Interviewer: The target is an antibiotic biosynthesis monooxygenase from Hyphomonadaceae, possibly one domain of a longer protein.
Target sequence: MLHVYAKITPKPEHYEHAKSAVEAIVPATVKETGCARFEFFTDPNSTTLHLVETWTDQTALDAHYAQPYTKKVFAAYQDWLAKPPEVQTMTRLA
Starting nanobody, numbered sequentially from its first residue: QVQLQESGGGLVQPGGSLRLSCAASGSISRSNSMGWYRQAPGKQRELVAAIEVGGFTWYADSVKGRFTISRDNAKNTVYLQMNSLKPEDTAVYYCTAWNFLTHEEYWGQGTQVTVSS

A model of the two together, with the target as the first chain:
Amino acid sequence: MLHVYAKITPKPEHYEHAKSAVEAIVPATVKETGCARFEFFTDPNSTTLHLVETWTDQTALDAHYAQPYTKKVFAAYQDWLAKPPEVQTMTRLA
Amino acid sequence: QVQLQESGGGLVQPGGSLRLSCAASGSISRSNSMGWYRQAPGKQRELVAAIEVGGFTWYADSVKGRFTISRDNAKNTVYLQMNSLKPEDTAVYYCTAWNFLTHEEYWGQGTQVTVSS
């Protein structure tokens, strides 16, 4: 299993755009082959967005990034984010 | 031991192109984010382009549409294609790799890019 955490820091004027774009792809993403977890969060102050994901392997994650709806989000994020997304793989401990 | 080795810098005229390469070795892998910083004389270094673990790319506003970052995971190499170069792009360019959860950062020695007529 491949576990991924992503922290997304939108420009303040684009927070709602960034949030809505990922919300729109969650239903399709959770149906993808190899998607075991795709959960989307905001912080208490609604300034950053967070994803906690689990994929069966790297091939499944790569397939997700190849989806047209994912590519559309990535293209928009070029203009909407204040900084690069902070993405990291994790090992489950419990 | 982690090693990042840049190549491809040089002198180019305005409007020209260069392609930087960064070969990674040791413990740097596809599970690291990688990118390019630059530092012009008398300026603070700035992140120019990044490619994240999943392949997402990001660019500073000053280079969008002109620079393209890519990664070849089989060769453990990241590239920066720099087109339509301007004198303000003159800087030392550093290949970097990082893990934001552990705060580990790795830096190459840098390669000089000079844009001048």
Every structure and effect discussed here is computed by a structure prediction model, not measured, and real binding may differ. The first design changes one CDR3 residue of the nanobody, Phe100. What's the binding verdict on F100L?

Designer: Unfavorable: weaker binding is predicted, so the starting design remains the current lead. Phe100 lies against the target's Tyr5, Glu86, Val87 and Gln88. With Leu100 the model no longer settles on a placement it trusts, so there are no new contacts to compare. Leucine is also greasy, so lost hydrophobicity alone is a poor explanation; the loss of the broad, flat ring may matter, but the contacts can't confirm it.

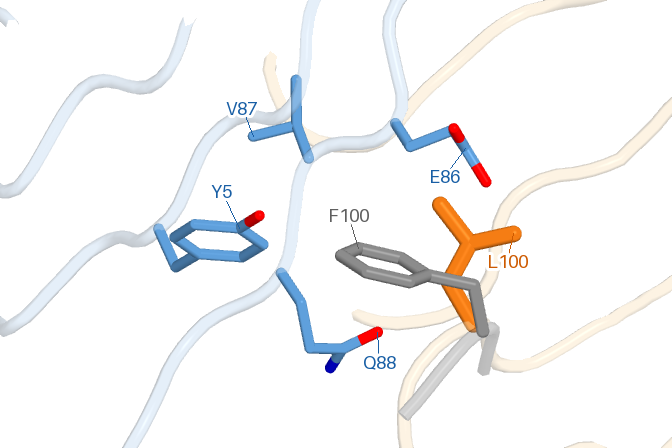
Close-up of F100L near the target's Tyr5, Glu86, Val87 and Gln88, with the old side chain in gray, the new one in orange and the target's residues in blue. Throughout, dashed lines are the polar contacts of just the one model drawn; the text goes by what most predictions agree on, which may be fewer bonds.

Interviewer: The next design makes four swaps together: G54A in CDR2, and W98R, L101Q and H103R in CDR3. Evaluate the set: better binder, worse binder, or equivalent?

Designer: Better binder, by prediction, and it becomes the current lead. Gly54 only grazes the target's Tyr65, while Ala54 rests against Tyr65 and Phe74. Trp98 has no lasting contact, and Arg98 adds little more than a brush with Gln88. Leu101 sits on Gln88; Gln101 moves to Thr89. His103 makes no steady contact, whereas Arg103 hydrogen-bonds to Gln88 and packs against it.

There are shifts elsewhere too. The binder's Trp58 gains a hydrogen bond to the backbone of Leu81 and contact with Ala82, and the backbones of Phe100 and Thr89 pair up. In exchange, Glu52 loses Pro85 and Asn99 loses Gln88. The swaps arrive together, so none can be given the credit.

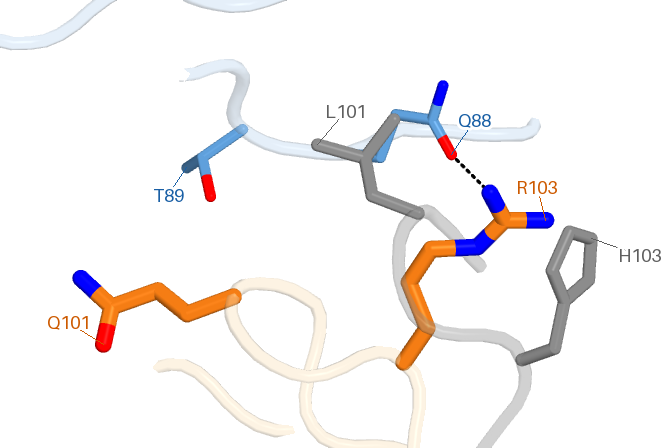
Close-up of L101Q and H103R near the target's Gln88 and Thr89, with the old binder laid onto the new pose.

Interviewer: Now Phe56, in CDR2. F56L: keep or toss, binding-wise?

Designer: Toss; binding is predicted to worsen by a wide margin, and the current lead stands. Phe56 nestles among the target's Phe74, Tyr77, Gln78 and Pro85. Leu56 leaves the model without a reliable placement. A plausible reason is that this patch, with two aromatic residues of its own, suits an aromatic ring better than a branched aliphatic chain.

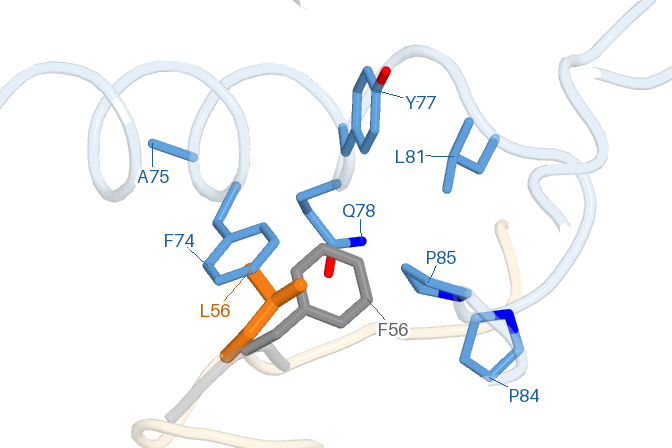
Close-up of F56L near the target's Phe74, Ala75, Tyr77, Gln78, Leu81, Pro84 and Pro85.

Interviewer: Back to CDR3 and the newly placed Arg103. Which direction does the affinity for the target move with R103F?

Designer: Nowhere, as far as the prediction can tell; it stays about where it was, and the swap isn't carried forward. Arg103 both hydrogen-bonds to and packs on the target's Gln88. Phe103 keeps the packing and drops the hydrogen bond. That suggests the bond contributes little here, or that the ring's packing makes up for it.

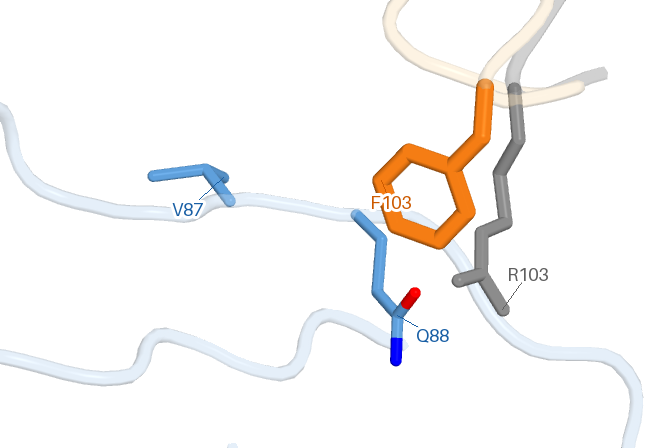
Close-up of R103F near the target's Val87 and Gln88.

Interviewer: Phe56 again, this time keeping the ring and adding a hydroxyl. Predict the consequence of F56Y for target engagement.

Designer: Probably no real change in engagement, so the current lead stays. Tyr56 still packs on the target's Phe74, Gln78 and Pro85, though it lets go of Tyr77. Around it, the binder's Val53 picks up Tyr65, while Ala50 loses Pro84 and Ala54 loses Phe74. The retained aromatic ring probably explains why this swap is tolerated where leucine isn't.

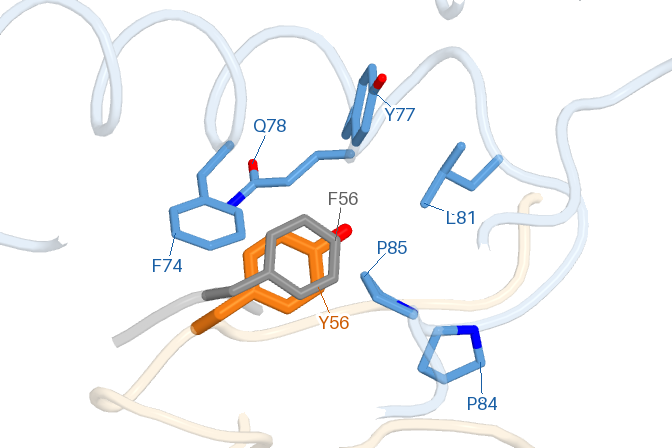
Close-up of F56Y near the target's Phe74, Tyr77, Gln78, Leu81, Pro84 and Pro85.

Interviewer: The same kind of change in CDR3: F100Y. Compare this variant with the current lead: which binds the target more tightly?

Designer: The F100Y variant, according to the prediction, and it takes over as the current lead. Phe100 packs on the target's Val87, Gln88 and Thr89, and its backbone pairs with that of Thr89. Tyr100 keeps the backbone pairing and the packing on Val87 but gives up the rest. Ala54 also loses Phe74, and Gln101 loses Thr89. On contacts alone this looks like a step back, so they don't explain the gain. Perhaps tyrosine's polar hydroxyl is more at ease at a partly exposed edge, but that is a guess.

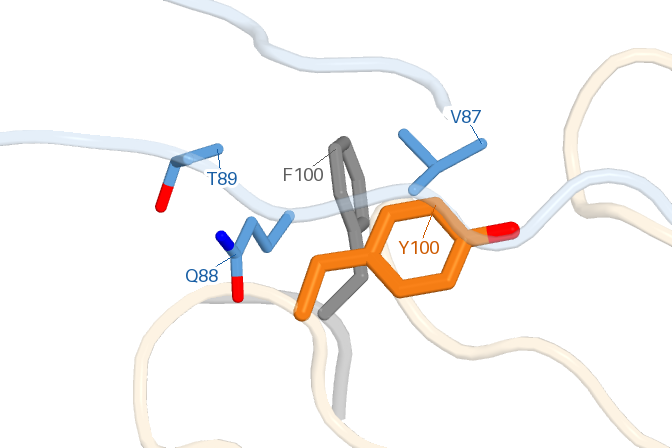
Close-up of F100Y near the target's Val87, Gln88 and Thr89.

Interviewer: On to Trp58, at the end of CDR2. What's the binding verdict on W58P?

Designer: Unfavorable: much weaker binding is predicted, and the current lead holds. Trp58 hydrogen-bonds through its side chain to the backbone of the target's Leu81 and covers Ala82, Lys83 and Pro84. Pro58 yields no placement the model trusts. Proline's small side chain offers neither the large aromatic surface nor the hydrogen bond, which probably accounts for much of the loss.

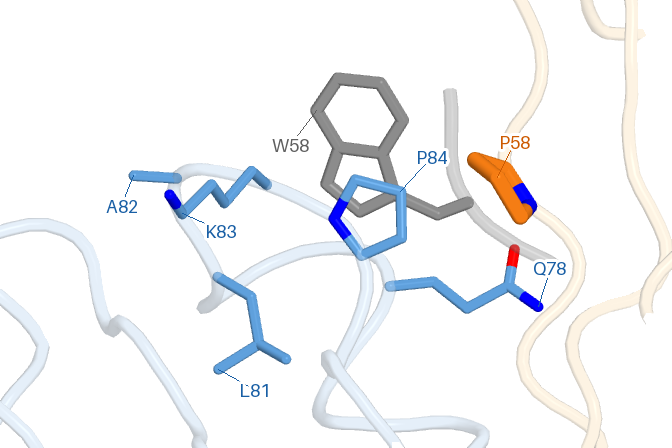
Close-up of W58P near the target's Gln78, Leu81, Ala82, Lys83 and Pro84.

Interviewer: Arg30 is in CDR1. Evaluate R30Y: better binder, worse binder, or equivalent?

Designer: Worse binder, by prediction, so the current lead keeps Arg30. That arginine has no steady contact in the lead's model, while Tyr30 hydrogen-bonds to the target's Gln58 and packs on it. The binder's Lys64 also gains packing on Gln78, but Arg98 loses its hydrogen bond to the backbone of Val87. So a swap that adds local contacts still scores as a loss. One possible reason is that a positive charge is useful near the target's acidic Asp62, and tyrosine removes it.

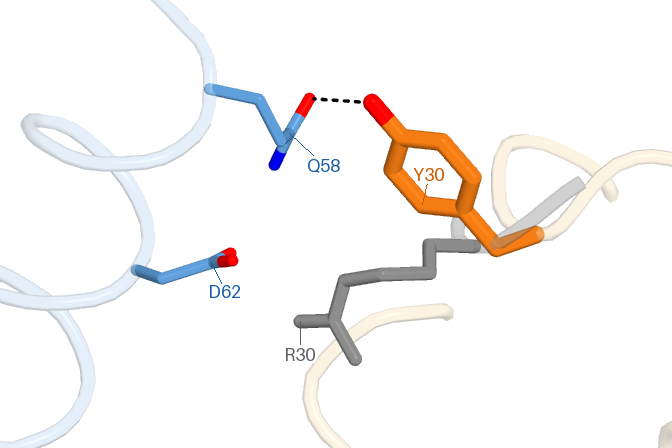
Close-up of R30Y near the target's Gln58 and Asp62.

Interviewer: Phe56 once more, now to a small branched side chain. F56V: keep or toss, binding-wise?

Designer: Toss; binding is predicted to worsen greatly, and the current lead is unchanged. Phe56 again touches the target's Phe74, Tyr77, Gln78 and Pro85, and Val56 gives no dependable pose. Valine is hydrophobic but small and has no ring, so it probably can't fill the space phenylalanine does.

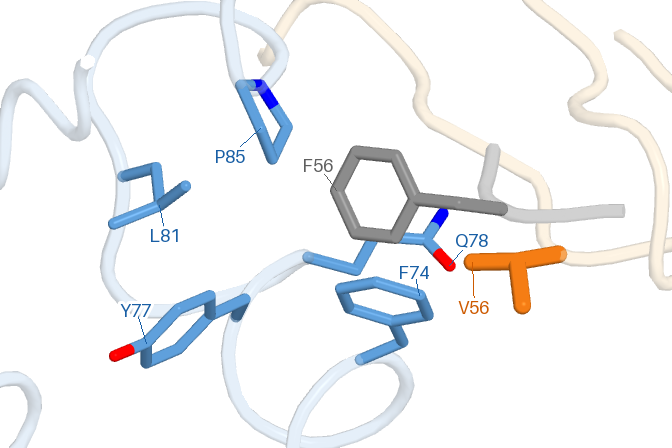
Close-up of F56V near the target's Phe74, Tyr77, Gln78, Leu81 and Pro85.

Interviewer: Tyr100 in CDR3 is next, swapped for a charged residue. Which direction does the affinity for the target move with Y100K?

Designer: Nowhere much; the prediction puts it level with the current lead, which stays. Lys100 retains both contacts of Tyr100: packing on the target's Val87 and backbone pairing with Thr89. Lysine's long aliphatic stretch can probably stand in for the ring against valine.

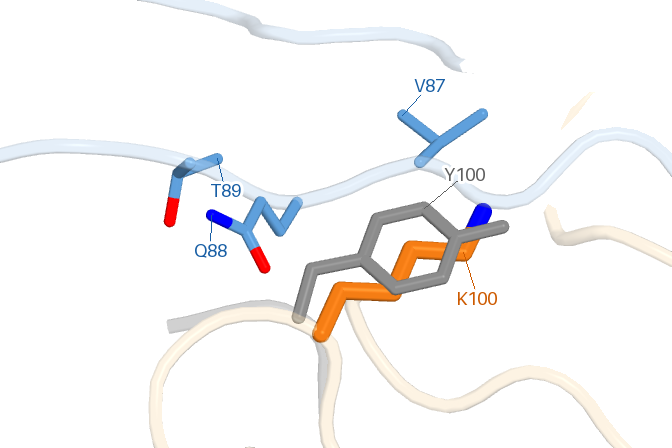
Close-up of Y100K near the target's Val87, Gln88 and Thr89.

Interviewer: Gly55 sits in CDR2, between Ala54 and Phe56. Predict the consequence of G55D for target engagement.

Designer: Probably much stronger engagement, and this design becomes the current lead. Yet neither Gly55 nor Asp55 has a steady contact with the target. What changes is next door: the binder's Val53 now packs on Tyr65 and Val87. The aspartate may favor a loop shape that presents Val53 better, since glycine is the more flexible residue, but the contacts don't establish this.

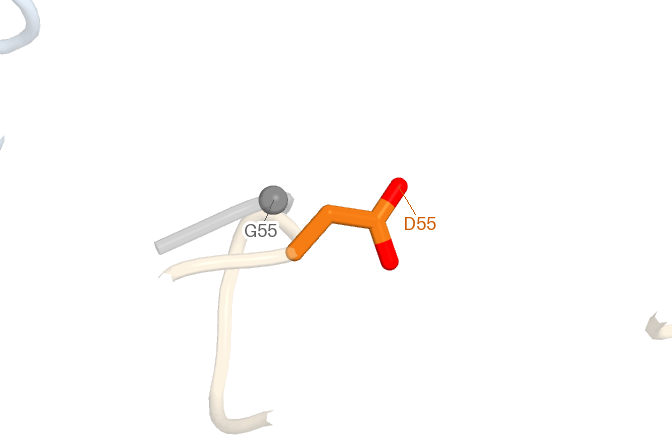
Close-up of G55D, with no target residue close enough to be drawn.

Interviewer: Position 103 in CDR3 returns, with a branched aliphatic side chain. Compare the R103I variant with the current lead: which binds the target more tightly?

Designer: The R103I variant, by prediction, and it is carried forward as the current lead. Arg103 hydrogen-bonds to the target's Gln88 and packs on it; Ile103 only packs. As with phenylalanine, losing the hydrogen bond does no predicted harm. Why isoleucine should improve on arginine isn't visible in the contacts, though burying less charge is one possibility.

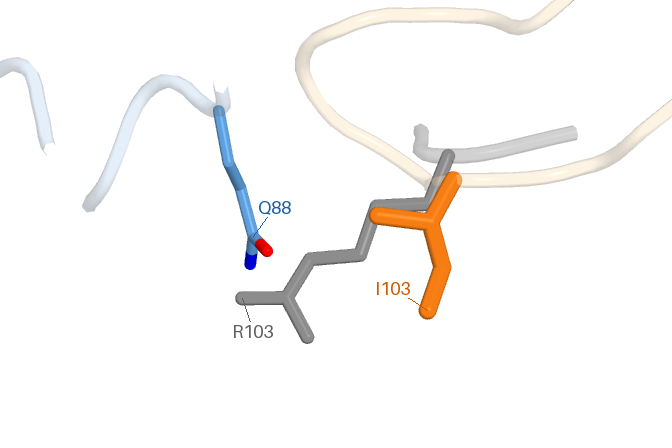
Close-up of R103I near the target's Gln88.

Interviewer: Ala54, in CDR2, becomes longer and polar. What's the binding verdict on A54Q?

Designer: Unfavorable: weaker binding is predicted, and the current lead keeps alanine. Ala54 touches the target's Tyr65 and Phe74. Gln54 holds on to Tyr65 only, and the neighboring Phe56 loses Leu81. The longer, polar side chain probably suits this aromatic spot less well than a small, greasy one.

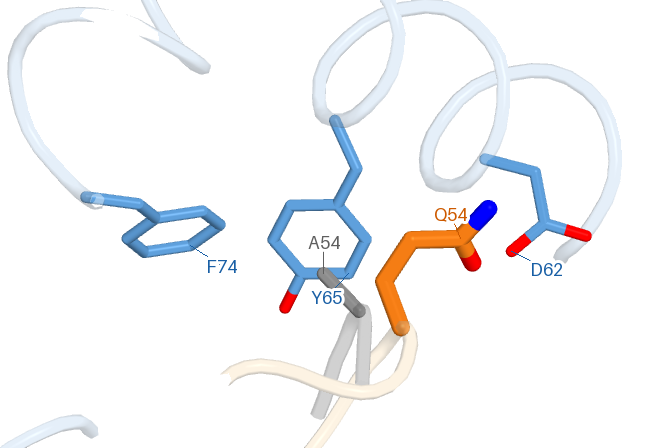
Close-up of A54Q near the target's Asp62, Tyr65 and Phe74.

Interviewer: Tyr100 again, now to an acidic residue. Evaluate Y100E: better binder, worse binder, or equivalent?

Designer: Worse binder, by prediction; the current lead stays. Glu100 keeps the backbone pairing with the target's Thr89 but loses the side-chain packing on Val87. A short, negatively charged side chain is a poor partner for valine, which fits with lysine holding level and glutamate falling behind.

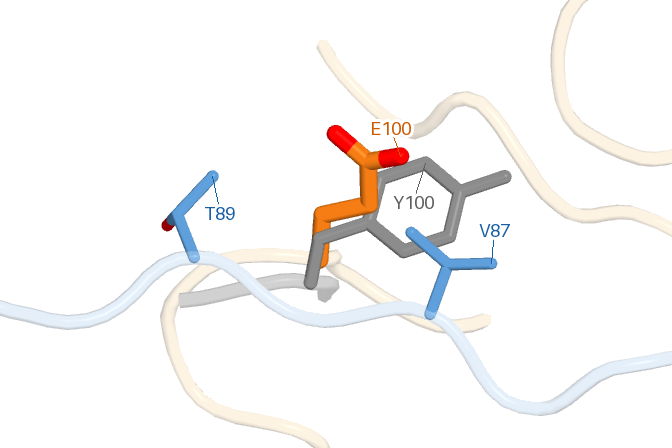
Close-up of Y100E near the target's Val87 and Thr89.

Interviewer: And Phe56 with isoleucine. F56I: keep or toss, binding-wise?

Designer: Toss; predicted binding drops sharply, and the current lead stands. Phe56 now reaches the target's Phe74, Tyr77, Gln78, Leu81 and Pro85, while Ile56 retains only Phe74. Nearby, Val53 loses Val87 and Ala54 loses Phe74. Here the model does show the aliphatic replacement in place, and it covers far less, probably for want of a ring.

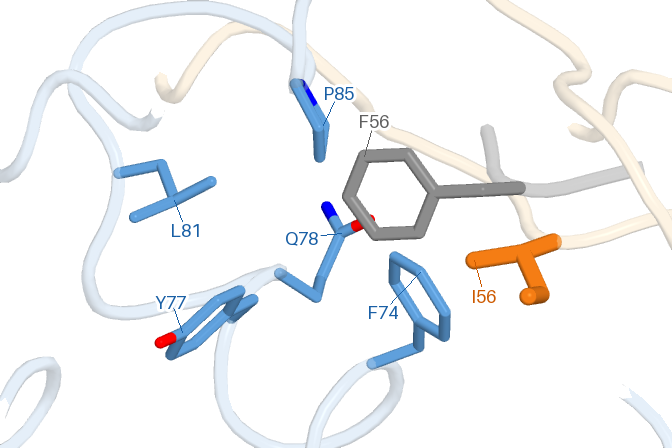
Close-up of F56I near the target's Phe74, Tyr77, Gln78, Leu81 and Pro85.

Interviewer: Trp58 can also be swapped for a smaller aromatic. Which direction does the affinity for the target move with W58F?

Designer: Downward, and by a lot, in the prediction; the current lead keeps tryptophan. Phe58 still packs on the target's Ala82, Lys83 and Pro84, and adds Leu81, but it can't make the side-chain hydrogen bond to Leu81's backbone. Ala50 also loses Pro84, Ala54 loses Phe74 and Phe56 loses Leu81. An aromatic ring alone seems not to be enough here; the missing hydrogen bond is a likely part of the reason.

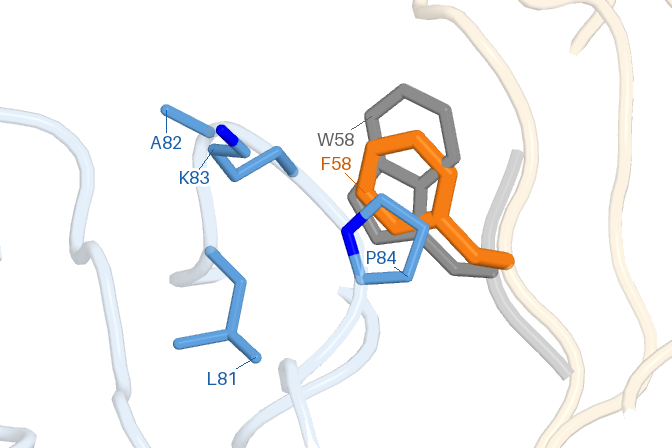
Close-up of W58F near the target's Leu81, Ala82, Lys83 and Pro84.

Interviewer: Ala54 is tried with a large aromatic side chain. Predict the consequence of A54F for target engagement.

Designer: Probably much weaker engagement, so the swap is dropped. Phe54 touches the target's Tyr65 but not Phe74. Glu52 loses Pro84, and Val53 loses both Tyr65 and Val87. The bulky ring probably crowds a place that suits a small side chain.

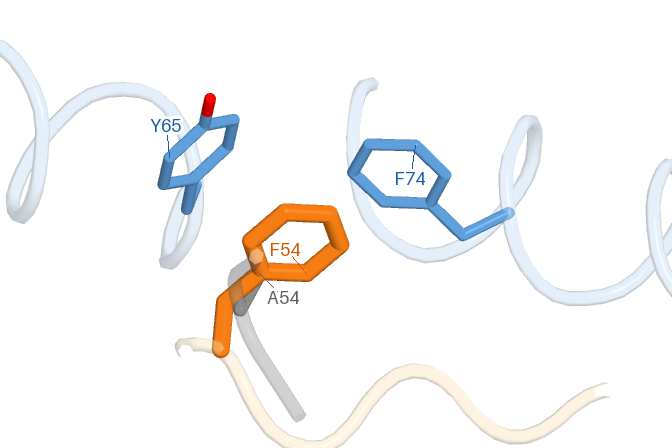
Close-up of A54F near the target's Tyr65 and Phe74.

Interviewer: Which design finishes as the overall best, then?

Designer: The one carrying G54A, G55D, W98R, F100Y, L101Q and H103I relative to the start. It is predicted to be far better than the starting design, with a confidently modelled interface.
Final sequence: QVQLQESGGGLVQPGGSLRLSCAASGSISRSNSMGWYRQAPGKQRELVAAIEVADFTWYADSVKGRFTISRDNAKNTVYLQMNSLKPEDTAVYYCTARNYQTIEEYWGQGTQVTVSS

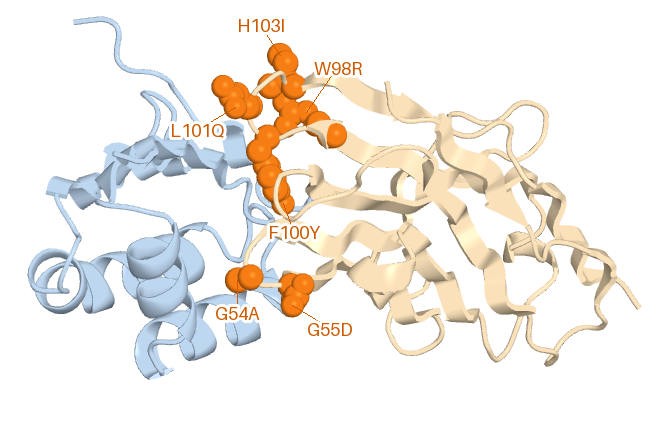
The whole final complex, with the target in pale blue, the binder in pale orange and the side chains that differ from the start as orange spheres.

Interviewer: What does this target want from a binder?

Designer: The predictions favor a CDR2 anchored by two aromatics. Position 56 needs a phenylalanine or tyrosine against the target's Phe74, Gln78 and Pro85; leucine, valine and isoleucine all fall far behind. Position 58 wants tryptophan, which combines broad packing over Ala82, Lys83 and Pro84 with a hydrogen bond to Leu81's backbone. Neither proline nor phenylalanine replaces it.

Between Tyr65 and Phe74, position 54 favors a small alanine over glutamine or phenylalanine. Its advantage over glycine is less certain, because that swap came with others. Aspartate at 55 is strongly favored despite touching nothing, perhaps by helping Val53 into place.

In CDR3, position 100 needs a side chain that can lie along Val87: tyrosine or lysine, not glutamate. Position 103 favors isoleucine packed on Gln88, with no hydrogen bond required. Arg30 is better kept than changed to tyrosine, and in the final model it forms a salt bridge with Asp62. Asp61 with Lys11 and Lys64 with Asp79 add further salt bridges, but those positions are never varied, so their importance is untested.

What to avoid is aliphatic stand-ins for the ring at 56, any loss of the tryptophan at 58, and bulk at 54. A new contact isn't proof of a gain, either: R30Y adds some and is still predicted to be worse.